The target was a bacterial thioredoxin-dependent peroxiredoxin.

Target sequence: MGSAFVVTTQTHQPIININEEVAVAVQEVAKEIAVGDAAPDFTLKDQDQKDVTLSSFKGKKNVVLAFYPLDWSPVCTGENKCLTDDFPKFDQMNAVVFGISTDSFFSHKAWADSLGLKQQLLADFNREVVKKYGLYFEPLNCGKRATVIVDKNGKVAYVKVQEIKVARDDKDILDALKKLN

Starting minibinder sequence: SEEEKMRIFMKAGRAFARDIRQLMRKLREVLEGDSGDSEEEKRKKAREILRFILQVIADYARLGAYLFLYP

Modelled complex:
Amino acid sequence: MGSAFVVTTQTHQPIININEEVAVAVQEVAKEIAVGDAAPDFTLKDQDQKDVTLSSFKGKKNVVLAFYPLDWSPVCTGENKCLTDDFPKFDQMNAVVFGISTDSFFSHKAWADSLGLKQQLLADFNREVVKKYGLYFEPLNCGKRATVIVDKNGKVAYVKVQEIKVARDDKDILDALKKLN
Amino acid sequence: SEEEKMRIFMKAGRAFARDIRQLMRKLREVLEGDSGDSEEEKRKKAREILRFILQVIADYARLGAYLFLYP
Repeated sequence: MGSAFVVTTQTHQPIININEEVAVAVQEVAKEIAVGDAAPDFTLKDQDQKDVTLSSFKGKKNVVLAFYPLDWSPVCTGENKCLTDDFPKFDQMNAVVFGISTDSFFSHKAWADSLGLKQQLLADFNREVVKKYGLYFEPLNCGKRATVIVDKNGKVAYVKVQEIKVARDDKDILDALKKLN
Repeated sequence: SEEEKMRIFMKAGRAFARDIRQLMRKLREVLEGDSGDSEEEKRKKAREILRFILQVIADYARLGAYLFLYP
């Protein structure tokens, strides 16, 4: 019972040849996002259930998408507290920062309130955005830890994908944003 | 530490339980409410709320796996 989707196995033969039939049911995953790609658009709800649409920032701001595996974990807690501490620096650079995980907006709200987080946390509850970005982490049915910066033209300007246990460093984000200004 | 991991897990668990109670209340309102929705619209809304509830439960189990089973 790991996700909202039910994967049904189709049987073409009543008895045999299940090896190939099962293999065909493997879920399709998009190619990992790369610098230069047009960033796939999305609309997701933040922790206050307000819609955030990526394309609405075209021509206005650089967008930092800080994908993380799950709320409540120690690594993700430390990272999001650091993003909150650095929030004025991103604002001064005319950038907007979003945390993105596959947790519900209810979880995001409870967690953000408990930590005093300032950034919006976007709920990719159906895993649609992580899959479109090629950032889906199947073993935990969540997103990989990754930083994607989308420039004012809607193009991916920066990508860093990390192991889920390795904390993000805000210095890397700030340095990347300086190159865009 | 193992004690810190358990503290986090229990704190998250209380929040997830609160979320599930809210979702269960909303599910009851959809099924018993007189909003003017057709029966099909009610079933569609109920199905979505049930998927949320199941996903919240699965997400809590995933947190447990992350805290205690991943090195």

All structures and outcomes below were predicted, not measured, and real binding may differ.

## Step 1: Gln55 to Met

Changing Gln55 to Met, in the binder's second helix, gave a variant that far outperformed the starting design in silico. The glutamine had rested against target Phe125, whereas methionine reached both Phe125 and Ser104. Nearby, binder Asp59 gained a hydrogen bond to target Ser104 and settled against Ser104 and Ser107, although binder Asp19 drew back from target Phe106. A flexible, nonpolar side chain may have suited the aromatic ring while helping Asp59 into place. This variant became the working design.

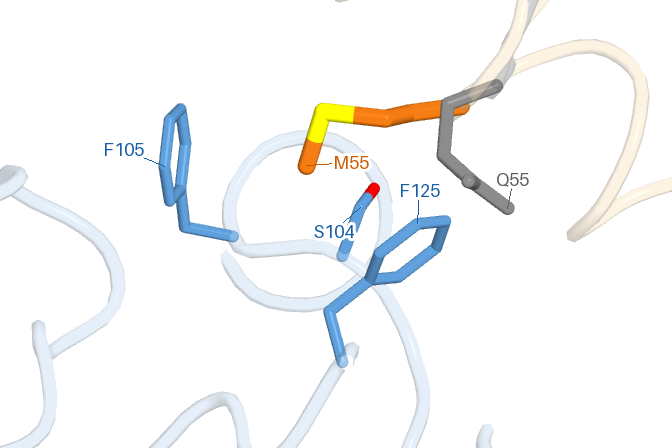
Gln55 to Met beside target Ser104, Phe105 and Phe125, with the old binder laid onto the new pose, the old side chain gray, the new one orange and target residues blue. Dashes in these pictures mark polar contacts in a single prediction; the text follows the consensus of the predictions, so the two can differ.

## Step 2: Ala12 to Tyr and Leu23 to Met

Two changes in the first helix, Ala12 to Tyr and Leu23 to Met, together underperformed the working design in silico by a wide margin. Ala12 had lain against target Trp72 and Leu23 against target Phe106, but the variant could not be placed reliably on the target. Tyrosine may have been too large for the alanine's space, though neither change was tested alone. Both were discarded.

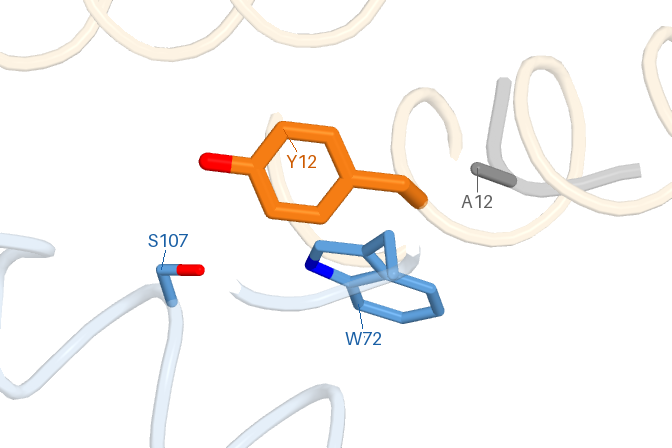
Ala12 to Tyr, shown with target Trp72 and Ser107.

## Step 3: Asp19 to Leu and Val56 to Ile

With Asp19 changed to Leu in the first helix and Val56 to Ile in the second, the binder outperformed the working design in silico. Asp19 had only grazed target Phe106 and Ala110, whereas leucine lay against Phe106. Isoleucine kept the valine's contact with the same ring. Binder Asp59 also came up against target Asp103, while binder Leu23 and Phe52 lost touch with target Phe106 and Phe105, respectively.

Surrounding Phe106 with more hydrocarbon was a plausible source of the gain, but the credit belonged to the pair. Both changes joined Met55 in the working design.

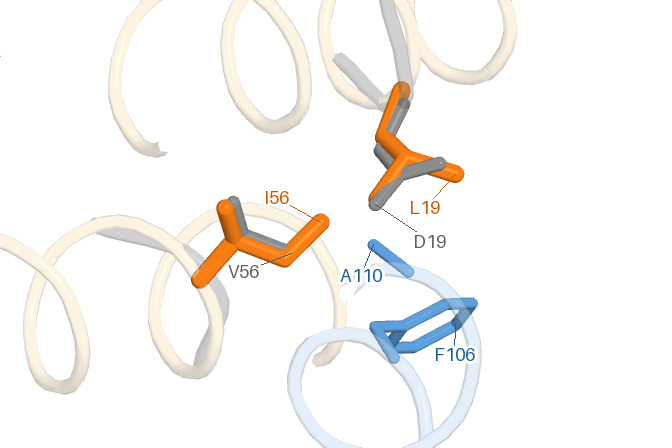
Asp19 to Leu and Val56 to Ile, shown with target Phe106 and Ala110.

## Step 4: Met55 to Ile and Pro71 to Trp

Met55 to Ile, combined with Pro71 to Trp at the binder's C-terminus, greatly underperformed in silico. Isoleucine still touched target Phe125 but no longer Ser104, and binder Asp59 lost its close fit against target Asp103, Ser104 and Ser107. Tryptophan leaned on target Val75 and Lys165, and the backbone hydrogen bond to Lys165 passed from binder position 71 to Tyr70. The shorter, branched isoleucine may have loosened the region around Asp59, although the tryptophan could also have been responsible. Neither change was kept.

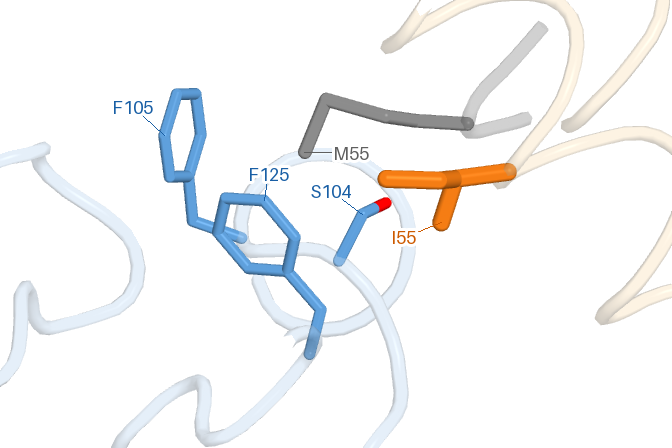
Met55 to Ile, shown with target Ser104, Phe105 and Phe125.

## Step 5: Asp59 to Ser

The single change Asp59 to Ser, in the second helix, underperformed heavily in silico. Serine preserved the hydrogen bonding to target Ser104 but lacked the aspartate's packing against Asp103, Ser104 and Ser107. Binder Arg62 also lost its hydrogen bonds to target Thr102 and the backbone of Pro69.

Removing a negative charge so near target Asp103 might have seemed helpful. The result suggested that the aspartate's fit within this polar network mattered more than the repulsion, and Asp59 stayed.

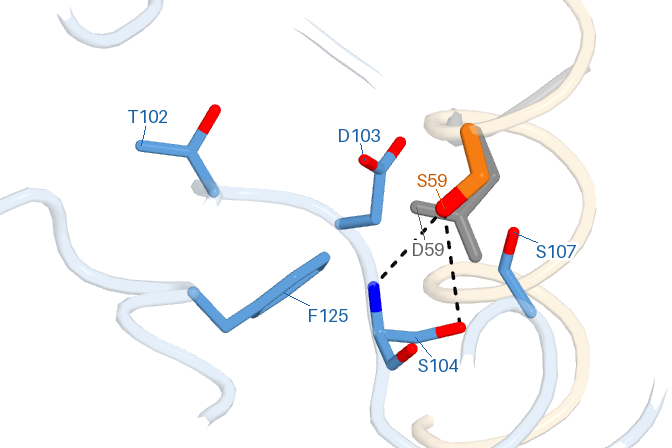
Asp59 to Ser among target Thr102, Asp103, Ser104, Ser107 and Phe125.

## Step 6: Met55 to Phe

When Met55 was changed to Phe, the variant underperformed the working design in silico by a large margin. Phenylalanine touched target Ser104 and Phe125, as methionine had. The losses lay elsewhere: binder Arg62 gave up its hydrogen bond to target Thr102, and binder Lys11 parted from target Trp72. The rigid ring may have shifted the binder's seating, since the local contacts alone did not explain the drop. Methionine was retained.

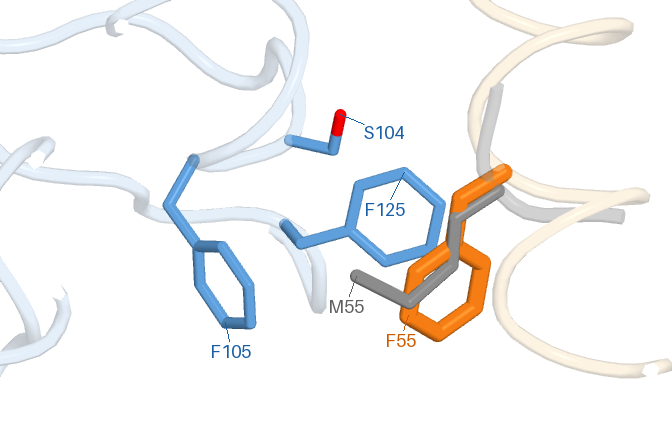
Met55 to Phe beside target Ser104, Phe105 and Phe125.

## Step 7: Ile56 to Arg

Ile56 to Arg severely underperformed in silico and was dropped. Isoleucine had sat against target Phe106, and with arginine no dependable binding arrangement was predicted. A long, charged side chain was probably hard to accommodate where the compact, nonpolar valine and isoleucine had both fitted.

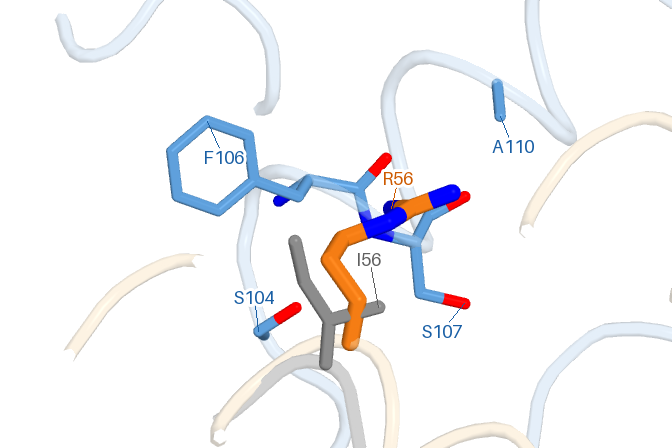
Ile56 to Arg, shown with target Ser104, Phe106, Ser107 and Ala110.

## Step 8: Met55 to Phe and Asp59 to Asn

A variant carrying both Met55 to Phe and Asp59 to Asn far underperformed the working design in silico. Met55 and Asp59 had both engaged target Ser104, but the new complex was too uncertain for its contacts to be read. Because Phe55 had already been damaging alone, this step could not show whether a neutral amide was tolerated at position 59. The working design was left as it was.

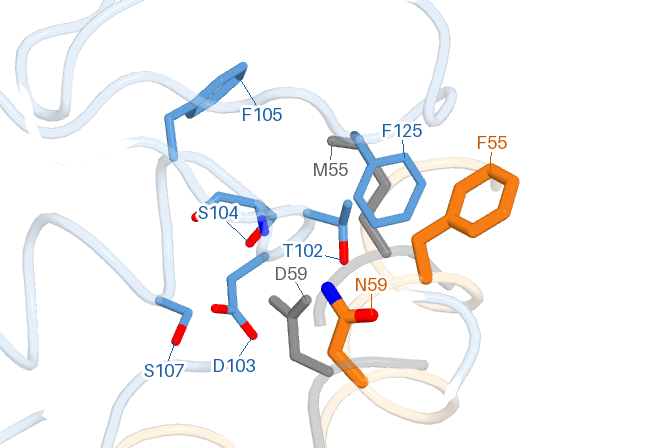
Met55 to Phe and Asp59 to Asn, with the variant laid onto the earlier design's pose near target Thr102, Asp103, Ser104, Phe105, Ser107 and Phe125.

## Step 9: Ala12 to Leu

Enlarging Ala12 to Leu made the binder underperform sharply in silico. Leucine still met target Trp72, but binder Lys11 lost that contact, and the distant binder Tyr70 came away from target Phe137 and Lys165. A renewed contact between binder Phe52 and target Phe105 did not compensate. Extra bulk against the tryptophan probably displaced the binder, a reading consistent with the tyrosine in step 2. Alanine was kept.

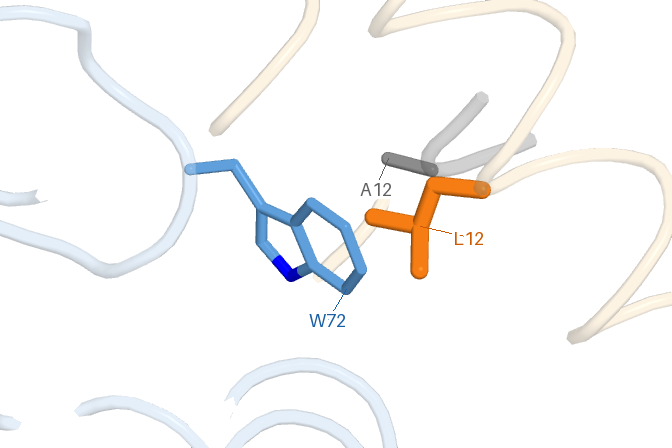
Ala12 to Leu beside target Trp72.

## Step 10: Leu63 to Met

In the second helix, Leu63 to Met underperformed in silico, plainly though less severely than the preceding change. Both side chains lay against target Leu70 and Trp72, and binder Tyr70 gained a backbone hydrogen bond to target Lys165, so the contacts did not account for the result. Leucine's branched shape may simply have fitted better, and it remained in the working design.

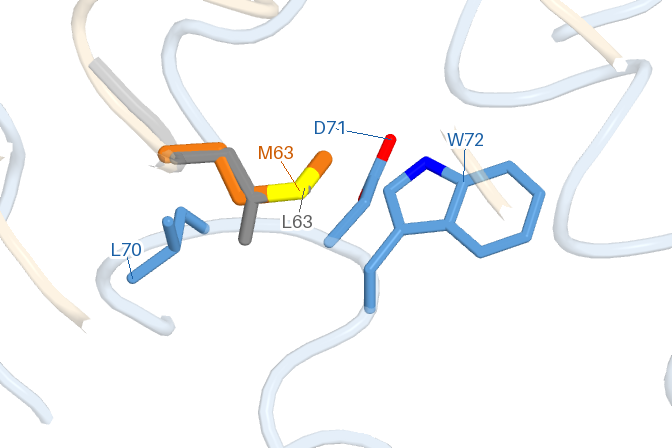
Leu63 to Met, shown with target Leu70, Asp71 and Trp72.

## Step 11: Glu4 to His and Ala12 to Gly

Together, Glu4 to His and Ala12 to Gly, both in the first helix, greatly underperformed in silico. Position 4 only brushed target Pro74 with either residue. Glycine, however, gave up most of the alanine's contact with target Trp72, and binder Asp59 eased away from target Asp103. Glycine lacks a methyl group to offer the ring and tends to destabilize helices, which made it the likelier cause, though it was not tested separately. Both changes were set aside.

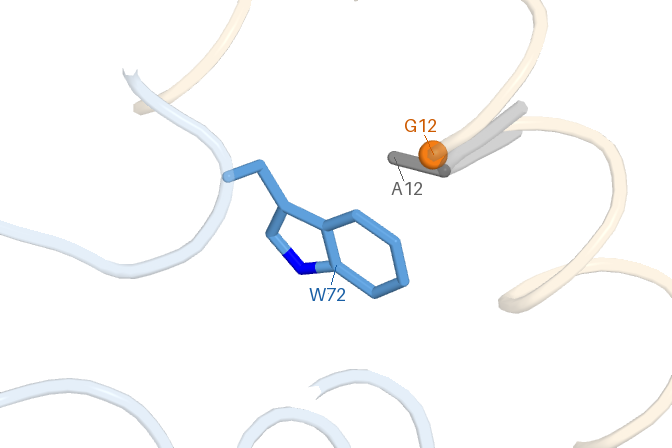
Ala12 to Gly beside target Trp72.

## Step 12: Phe52 to Asp and Met55 to Gln

Changing Phe52 to Asp and Met55 to Gln in the second helix roughly matched the working design in silico. Aspartate touched target Phe106 as phenylalanine had, while glutamine kept target Phe125 and lost Ser104.

Given step 1, a return to glutamine might have been expected to cost much more. Asp52 may have offset a loss, or methionine may have mattered less once Leu19 and Ile56 were present. The contacts did not settle the question, and the pair was not adopted.

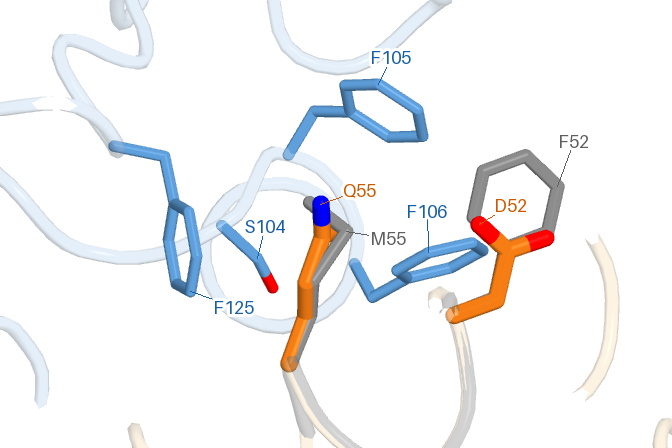
Phe52 to Asp and Met55 to Gln, shown with target Ser104, Phe105, Phe106 and Phe125.

## Step 13: Lys11 to Gln

Lys11 to Gln, in the first helix, performed about level with the working design in silico. Each residue rested against target Trp72, which suggested that this contact relied on the methylene groups they share more than on a positive charge. Lysine was carried forward.

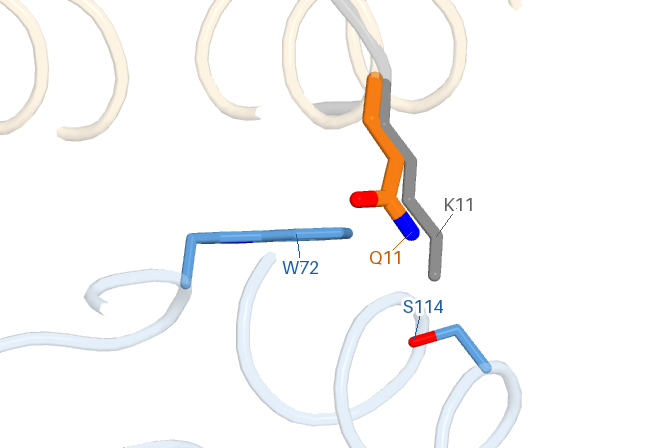
Lys11 to Gln, shown with target Trp72 and Ser114.

## Step 14: Asp59 to Arg

The charge reversal Asp59 to Arg drastically underperformed in silico. Aspartate had hydrogen-bonded to target Ser104 while lying close to Asp103. Arginine could in principle have paired with that acidic neighbor, yet no trustworthy placement of the binder emerged. Taken with the serine in step 5, this suggested that size and geometry mattered more here than complementary charge. The change was rejected.

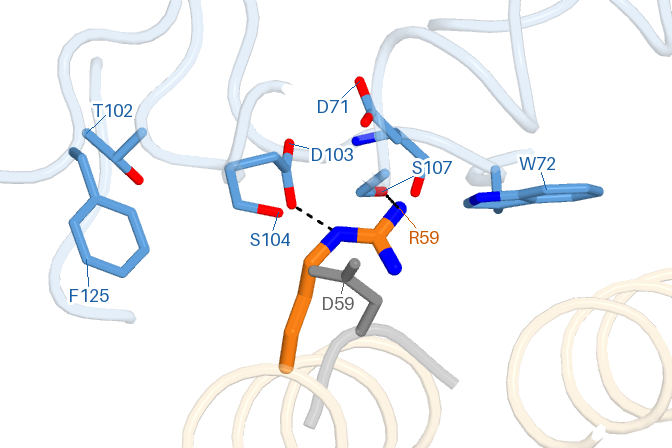
Asp59 to Arg among target Asp71, Trp72, Thr102, Asp103, Ser104, Ser107 and Phe125.

## Step 15: Tyr70 to Asp

With Tyr70 changed to Asp in its C-terminal loop, the binder far underperformed the working design in silico. Tyrosine had nestled against target Phe137, Leu140 and Lys165. Aspartate made no lasting contact, and the backbone hydrogen bond from binder Pro71 to target Lys165 disappeared too. The aromatic ring had probably anchored the tail on a largely nonpolar patch that a small, charged group could not cover. Tyrosine stayed.

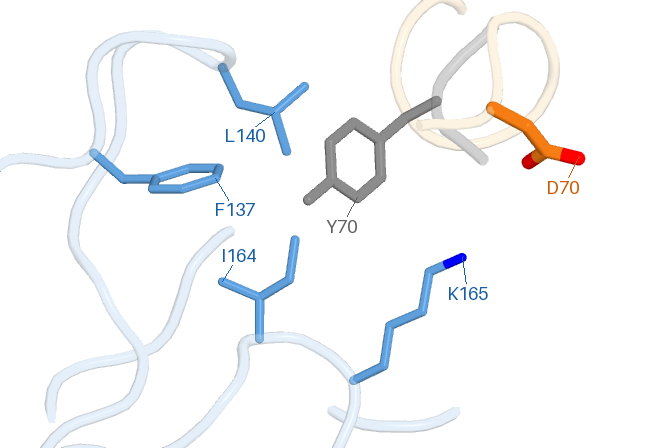
Tyr70 to Asp, shown with target Phe137, Leu140, Ile164 and Lys165.

## The resulting design

The best design overall was the one from step 3, carrying Asp19 to Leu, Gln55 to Met and Val56 to Ile. It far outperformed the starting design in silico, and its interface was predicted with confidence.

Final sequence: SEEEKMRIFMKAGRAFARLIRQLMRKLREVLEGDSGDSEEEKRKKAREILRFILMIIADYARLGAYLFLYP

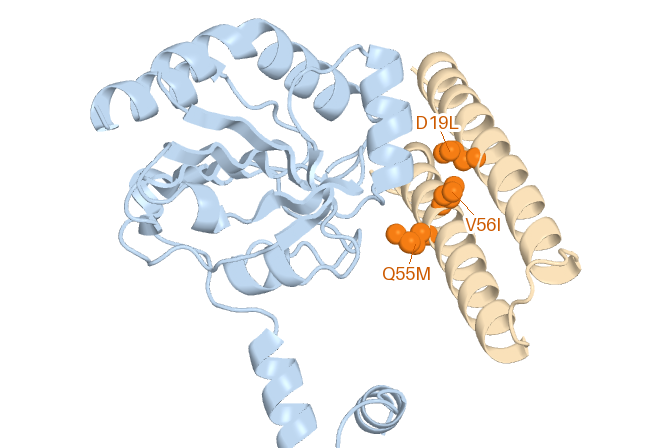
The whole final complex, with the target pale blue, the binder pale orange and the side chains that differ from the start as orange spheres.

The predictions favored a binder that covered the target's nonpolar patches with side chains of closely matched size. Target Trp72 was best met by a small alanine at binder position 12 and leucine at 63, alongside Ile8 and Phe16. Target Phe106 suited the aliphatic binder pair Leu19 and Ile56, and target Phe137 and Leu140 suited the aromatic binder Tyr70. Beside target Phe125, flexible methionine was favored at binder position 55, although glutamine did about as well when paired with Asp52. Binder position 11 accepted either lysine or glutamine.

At the polar stretch from target Thr102 to Ser104, the predictions favored keeping binder Asp59, together with the hydrogen bonds of binder Arg62, which also formed a salt bridge with target Asp103. On the binder, they disfavored added bulk and probably glycine at position 12, phenylalanine at 55, arginine at 56, serine or arginine at 59, methionine at 63 and aspartate at 70.